A minibinder against 7,8-dihydroneopterin aldolase

The starting design is an 84-residue helical minibinder set against 7,8-dihydroneopterin aldolase from an unclassified Armatimonadota bacterium. All structures and binding outcomes here are computed, and none has been measured experimentally.

Target sequence: MATYNVTVTGLEFYGHHGVSAAEREVGHWFAVDLDLLVVGNGPLTDELTDTVDYGAAARVAHEIGTSTSYRLVERLAQHMGEAVLAQFDLVQAVEITLDKLAPPVSVPVRSTGVRLVVTRTVE

Starting design: SGGDDEDYVTLEELYEYIKEDFKIQVNNAPAGPAIQKVYDEAEEELDEFMENVDLDDEDAVAKLAAIGSKYGKRLRREIRRARQ

Co-folded model of the target and the binder:
Amino acid sequence: MATYNVTVTGLEFYGHHGVSAAEREVGHWFAVDLDLLVVGNGPLTDELTDTVDYGAAARVAHEIGTSTSYRLVERLAQHMGEAVLAQFDLVQAVEITLDKLAPPVSVPVRSTGVRLVVTRTVE
Amino acid sequence: SGGDDEDYVTLEELYEYIKEDFKIQVNNAPAGPAIQKVYDEAEEELDEFMENVDLDDEDAVAKLAAIGSKYGKRLRREIRRARQ
Repeated sequence: MATYNVTVTGLEFYGHHGVSAAEREVGHWFAVDLDLLVVGNGPLTDELTDTVDYGAAARVAHEIGTSTSYRLVERLAQHMGEAVLAQFDLVQAVEITLDKLAPPVSVPVRSTGVRLVVTRTVE
Repeated sequence: SGGDDEDYVTLEELYEYIKEDFKIQVNNAPAGPAIQKVYDEAEEELDEFMENVDLDDEDAVAKLAAIGSKYGKRLRREIRRARQ
């Protein structure tokens, strides 16, 4: 058994999340990074079934980002982490970094966002 | 804005939100003709929609939001290209 991280970086999606009704109606670009804490034999066996397919994990996050509408990006990130844990048994924890790109704020920023960790509950 | 005003938006509120959002995005972006072209096209289509909208159309908010989404997607692409 090895312990390692599987990552997805810079996954972009257009989503309808935000506190205001206008934001949810129009939508905005988001970017998400996933960092999956994996315990498995993939590094030892070179078998795809012994690890986590990062393309599949990316598709889970993308589907949630495009098919839901939340007020808080924290809630969206929590949902993504829960879904990854539910679908990939080898993942022990997921760190999600979720950013709204070019947010409508009056100061020059590239993004605003959240970073959170969802951990598998064993009991 | 506050969380208590967020379950409903009028056509005028949505129009003003879209215009302000795009203005902020362009002001925070590198200067360039491609970005300005998308912004100008967006402003023209938004203004034409508001001039011609049927106030009895129950889908008017959704139609205006779709225009905003279309140009928001295009604007982000051009801004990203300009930063690369």

The binder uses its N-terminal loop and its first and third helices. In the loop, E6, D7 and V9 lie near the start of a short target helix, which runs from A21 to V26. Binder helix 1 rests L14, Y17 and I18 on that helix, while its I24 and Q25 reach the target loop around A102 and P104. Binder helix 3 crosses target E25 with V61 and A65, meets the target's strand residues Y14 and W29 with S69 and K73, and forms salt bridges to target E12 through R76 and R80.

The first design combines D7A and I18V. Binder D7 forms a salt bridge with target R71, and I18 leans on target V26. With both mutations, the target is predicted to be held about as tightly, so the starting design remains the current lead. A7 has no lasting contact and V18 only grazes V26. Other contacts shift, with binder Q25 and R76 gaining hydrogen bonds to the backbone of the target loop and R76 losing target E12, so gains may be offsetting losses.

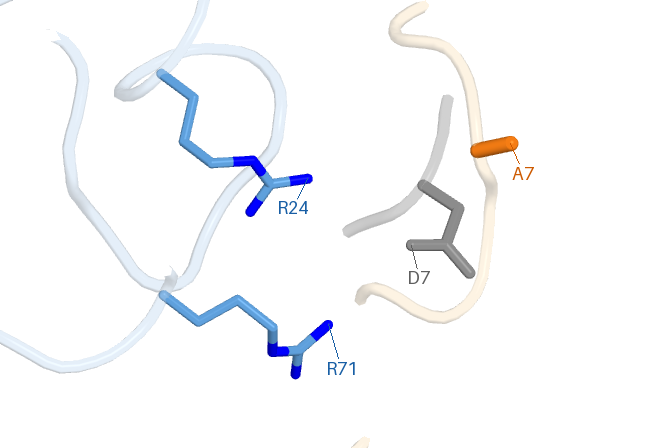
D7A beside target R24 and R71, with the old side chain in gray, the new one in orange and target residues in blue. Throughout, dashed lines are the polar contacts of just the one model drawn; some don't hold up in repeat predictions, and the text doesn't count them.

Next is A65Q, in helix 3, where the alanine sits against target E25. Predicted affinity drops sharply. The model cannot place the binder with any confidence, so there are no new contacts to read. My guess is that the helix lies too close to the target here to admit a glutamine.

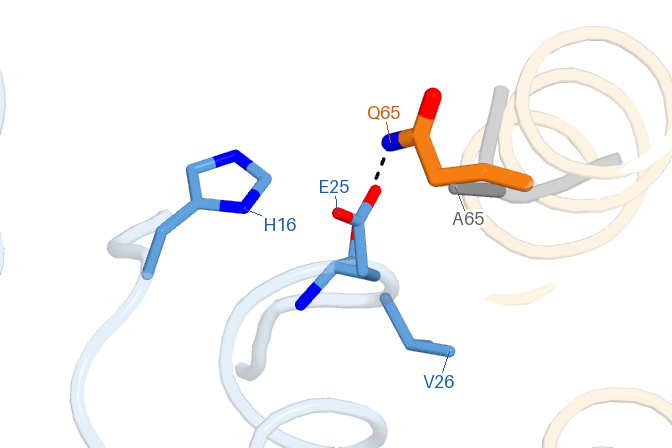
A65Q with target H16, E25 and V26.

I24L changes the branching of a helix 1 side chain that touches target P104. The predicted binding is unchanged relative to the current lead, which stays. Leucine reaches target V105 as well as P104, but either isomer seems adequate for this nonpolar stretch of loop.

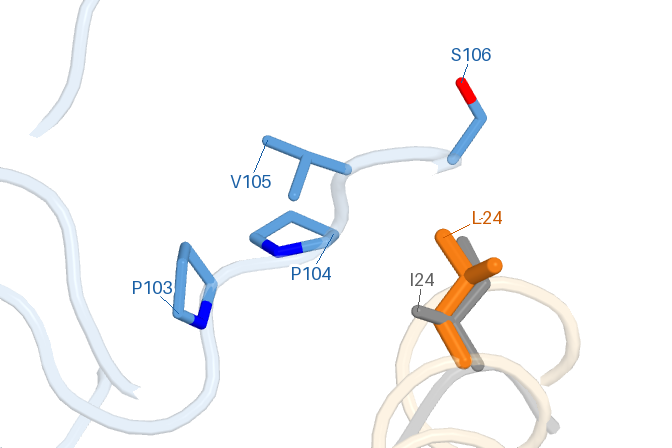
I24L with target P103, P104, V105 and S106.

R83W alters the far end of helix 3, where the arginine has no lasting contact with the target. The variant is expected to match the current lead, and is not kept. Tryptophan finds no partner either, probably because the position is too peripheral. The salt bridge from binder R76 to target E12 disappears with no evident cost.

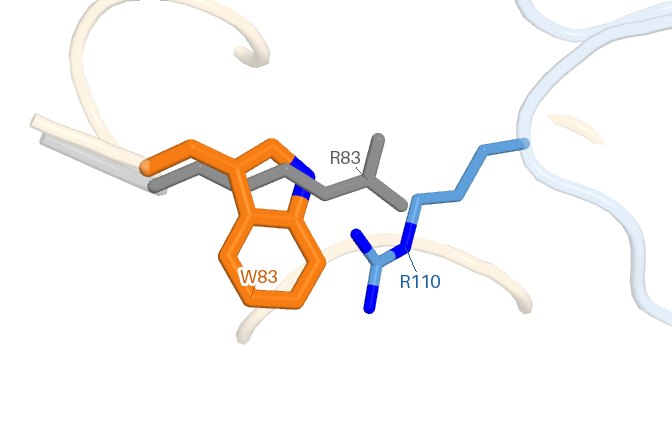
R83W with target R110.

A65V puts a branched hydrophobic side chain in place of the alanine against target E25. This variant is predicted to bind worse, and again the model settles on no reliable arrangement. The penalty is smaller than for glutamine, as one would expect if size is the problem, though valine is also a poorer helix former than alanine.

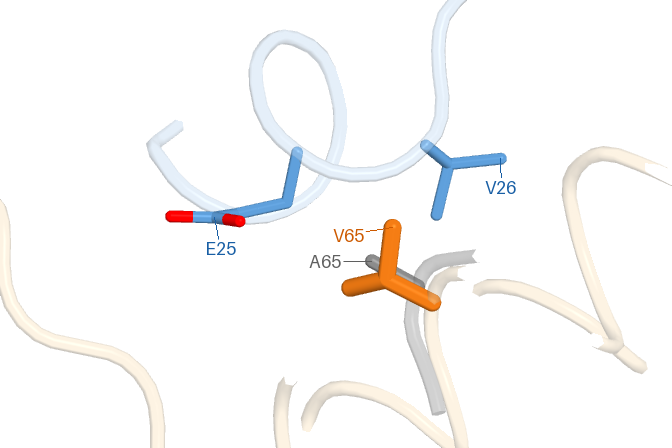
A65V with target E25 and V26.

A65R offers a positive charge where the alanine meets the acidic target E25. Should it be adopted, the model expects the target to be held far more weakly. The placement is too uncertain to show any salt bridge. With polar, nonpolar and charged replacements all losing, lack of room is the simplest inference.

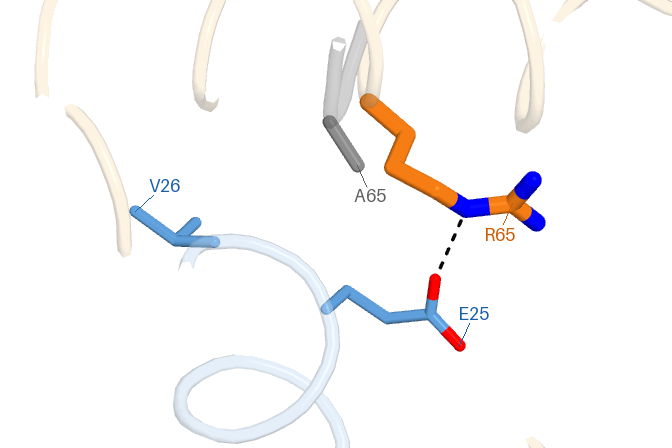
A65R with target E25 and V26.

E6R reverses a charge in the N-terminal loop. The glutamate touches target S20 and makes backbone-mediated hydrogen bonds with target A21 and R24. Predicted affinity stays about the same, and the current lead stands. The arginine only brushes target A21, R24 and R71, which suggests that the original contacts at this end contribute little.

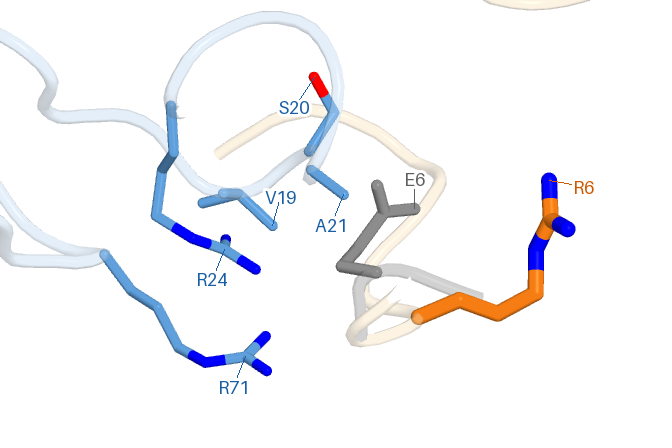
E6R with target V19, S20, A21, R24 and R71.

G72D adds a side chain in helix 3, where the glycine only just reaches target W29. The predicted binding improves, and this design becomes the current lead. The aspartate lies against target Y14 and hydrogen-bonds to it. A tyrosine hydroxyl is a natural partner for a carboxylate, and the side chain probably uses space that glycine leaves empty. Removing a glycine may also steady the helix.

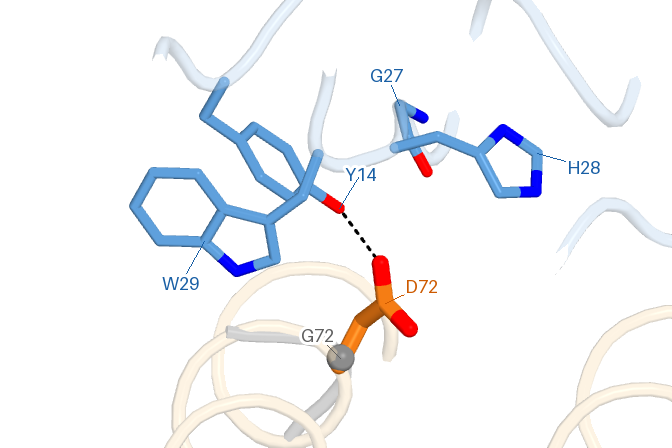
G72D with target Y14, G27, H28 and W29.

The next design pairs S1M with D21E. Binder S1 has no lasting target contact, and D21, in helix 1, skims target H28, A102 and P104. The pair is predicted only to equal the current lead, so neither is carried forward. M1 stays clear of the target. The longer E21 hydrogen-bonds to H28 and touches P104, but binder Y17 loses its own contact with P104, so this may be an even trade.

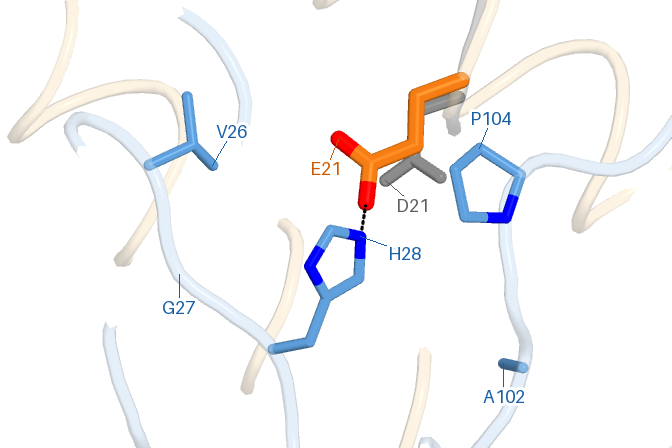
D21E with target V26, G27, H28, A102 and P104.

D72Y replaces the aspartate that touches and hydrogen-bonds to target Y14. This variant is predicted to bind better, and it takes over as the current lead. The tyrosine lies against target Y14 and V26, with a backbone-mediated hydrogen bond to target W29, while binder S69 loses its bond to the V26 backbone. Broader nonpolar contact plausibly outweighs the lost hydrogen bonds. Since two quite different residues beat glycine, filling this space may matter more than any one chemistry.

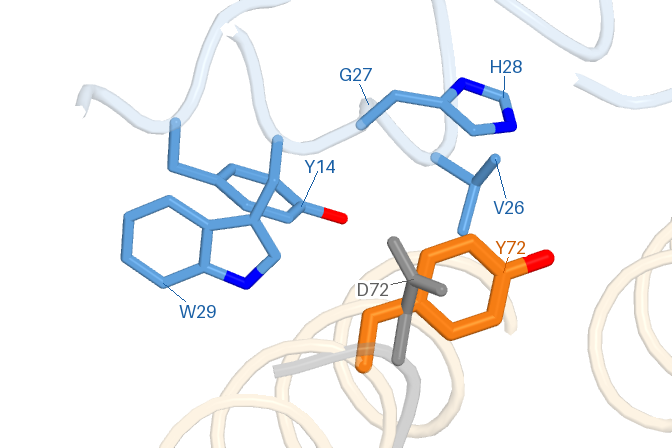
D72Y with target Y14, V26, G27, H28 and W29.

L14A trims the helix 1 leucine that rests on target A22. With this mutation, the target is expected to be held much more weakly. The alanine no longer keeps contact with the target, and new touches from binder N28 to target A102 and from binder A65 to target V26 do not make up for it. The leucine probably supplies a well-buried hydrophobic contact, and may support the binder's own fold too.

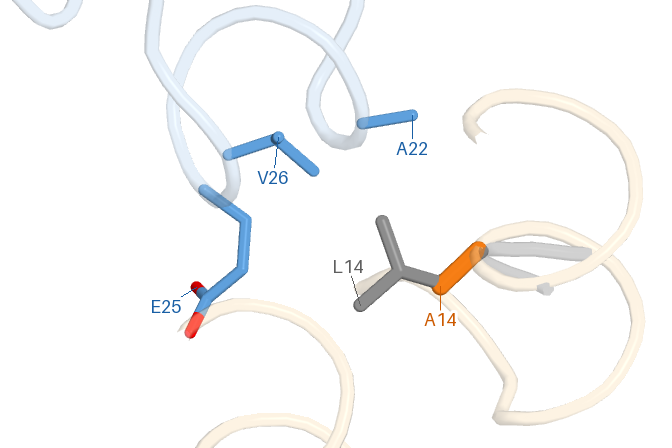
L14A with target A22, E25 and V26.

I24L is now tried in the current lead, where the isoleucine only grazes target P103 and V105. Predicted affinity again stays level, and isoleucine is retained. Leucine contacts target P104 and V105, and binder N28 gains a hydrogen bond to the P103 backbone. Binder Y72 picks up target H28 but loses its bond to W29. The contacts seem to be redistributed with no net benefit.

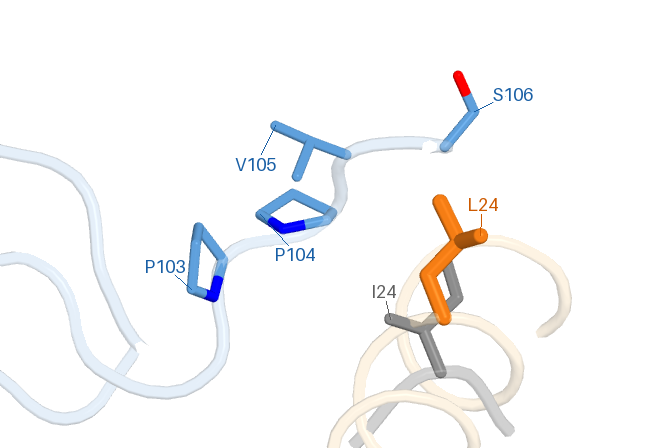
I24L with target P103, P104, V105 and S106.

D7L removes an aspartate that, in the current lead, touches target A21 and forms a salt bridge with target R24. The computed binding is unchanged, and the mutation is left behind. Leucine makes only glancing contact with those residues. As with the design containing D7A, the salt bridge looks dispensable, perhaps because it is exposed to water.

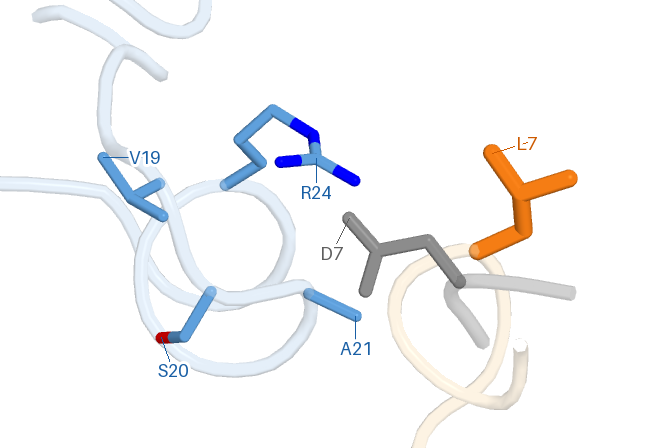
D7L with target V19, S20, A21 and R24.

Y72D and R76Y come together, a turn apart in helix 3. Binder Y72 contacts target Y14, V26 and W29, while R76 lies on W29 and forms a salt bridge with target E12. The pair is predicted to outperform the current lead, and replaces it. D72 hydrogen-bonds to Y14 again, and Y76 settles against target W29, L101 and A102. Binder S69 regains the backbone of target V26, N28 touches target P108, V61 leaves target E25, and R83 comes close to target R110.

This design differs from the earlier G72D lead only by R76Y, and it beats the design that displaced that lead, so the gain over G72D belongs to Y76. An aromatic ring likely suits this hydrophobic patch better than arginine does, even at the price of a salt bridge. Whether restoring D72 helps is unknown, since tyrosines at both positions are not tested.

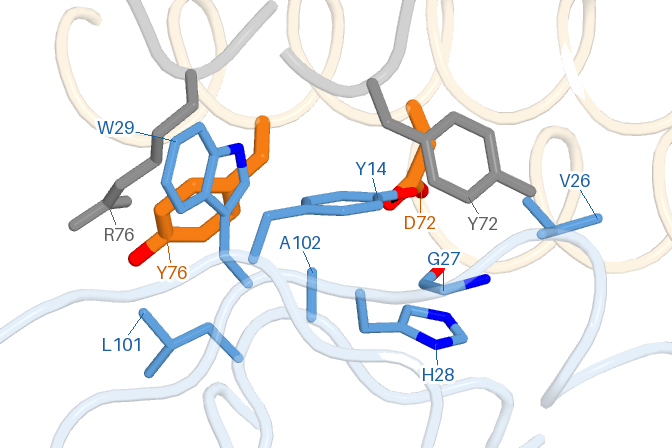
Y72D and R76Y with target Y14, V26, G27, H28, W29, L101 and A102.

L14H and A65S put polar side chains in place of the leucine on target A22 and the alanine on target E25. The variant is predicted to bind worse and is dropped. Binder H14 touches target A22 and E25, S65 still touches E25, and binder V9 loses A22. Either mutation could be responsible, since both positions have already proved sensitive to change.

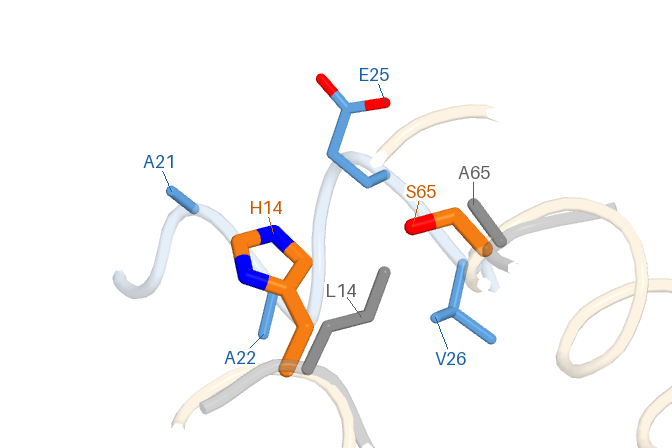
L14H and A65S with target A21, A22, E25 and V26.

N28I changes a helix 1 asparagine that, in the current lead, hydrogen-bonds to the backbone of target V105 and V107 and touches P108. Should it be adopted, the modelled hold on the target weakens, so asparagine stays. Isoleucine keeps the P108 contact but cannot make the hydrogen bonds. Although this loop is rich in proline and valine, what it offers here seems to be backbone that needs a polar partner.

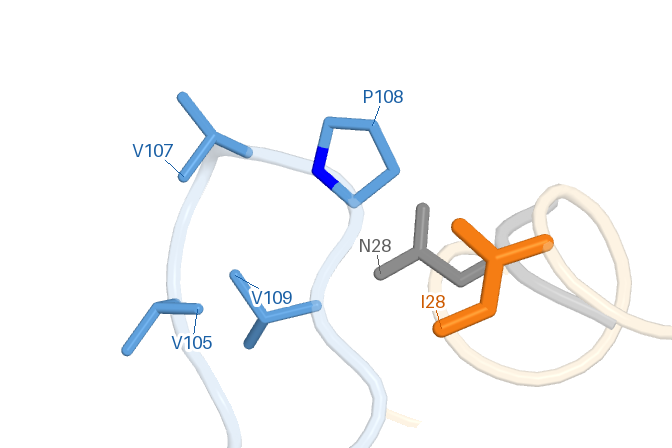
N28I with target V105, V107, P108 and V109.

R83W is tried with the binder arginine now touching target R110, a like charge. Predicted affinity stays about the same, and the current lead is kept. Tryptophan also rests against R110. Removing the charge clash brings no gain, so the repulsion is probably mild at this edge of the interface.

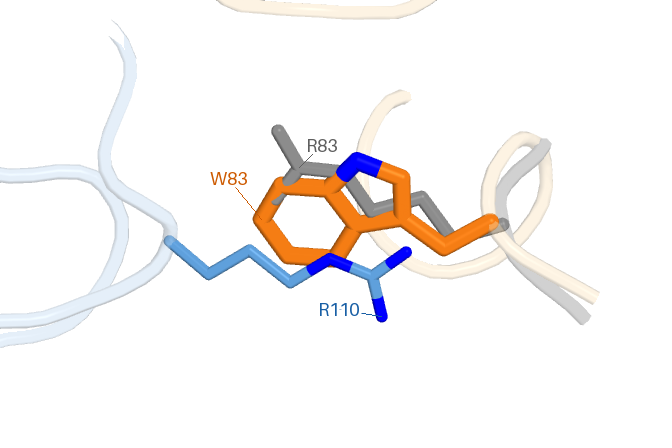
R83W with target R110.

The best design overall is the starting sequence with G72D and R76Y. It is predicted to bind far better than the start, and its interface is modelled with confidence.

Final design: SGGDDEDYVTLEELYEYIKEDFKIQVNNAPAGPAIQKVYDEAEEELDEFMENVDLDDEDAVAKLAAIGSKYDKRLYREIRRARQ

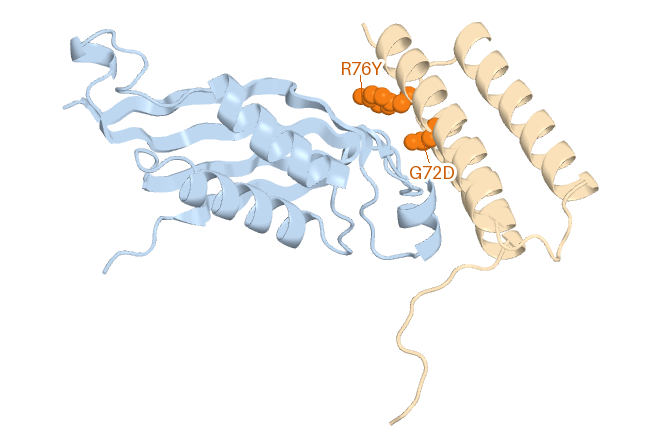
The final complex, with the target in pale blue, the binder in pale orange and the side chains that differ from the start as orange spheres.

Against this target, the predictions favor a binder whose third helix fills the surface around target Y14 and W29. Binder position 72 does better with a side chain than with glycine, whether an aspartate that hydrogen-bonds to Y14 or a tyrosine that lies against it. Alongside the aspartate, position 76 prefers tyrosine to arginine for the patch formed by target W29, L101 and A102. On the short target helix, the predictions favor leucine at binder position 14 against A22 and alanine at 65 against E25. At binder position 28 they favor a side chain such as asparagine that can hydrogen-bond to the backbone of the target loop. Binder Y17, S69, K73 and R80 also line the interface, but their importance is untested.

The changes to avoid are bulk at binder position 65, even with a complementary charge, a shortened side chain at 14, and a purely hydrophobic one at 28. The charges at binder positions 6, 7 and 83, and the choice of leucine or isoleucine at 24, make little predicted difference.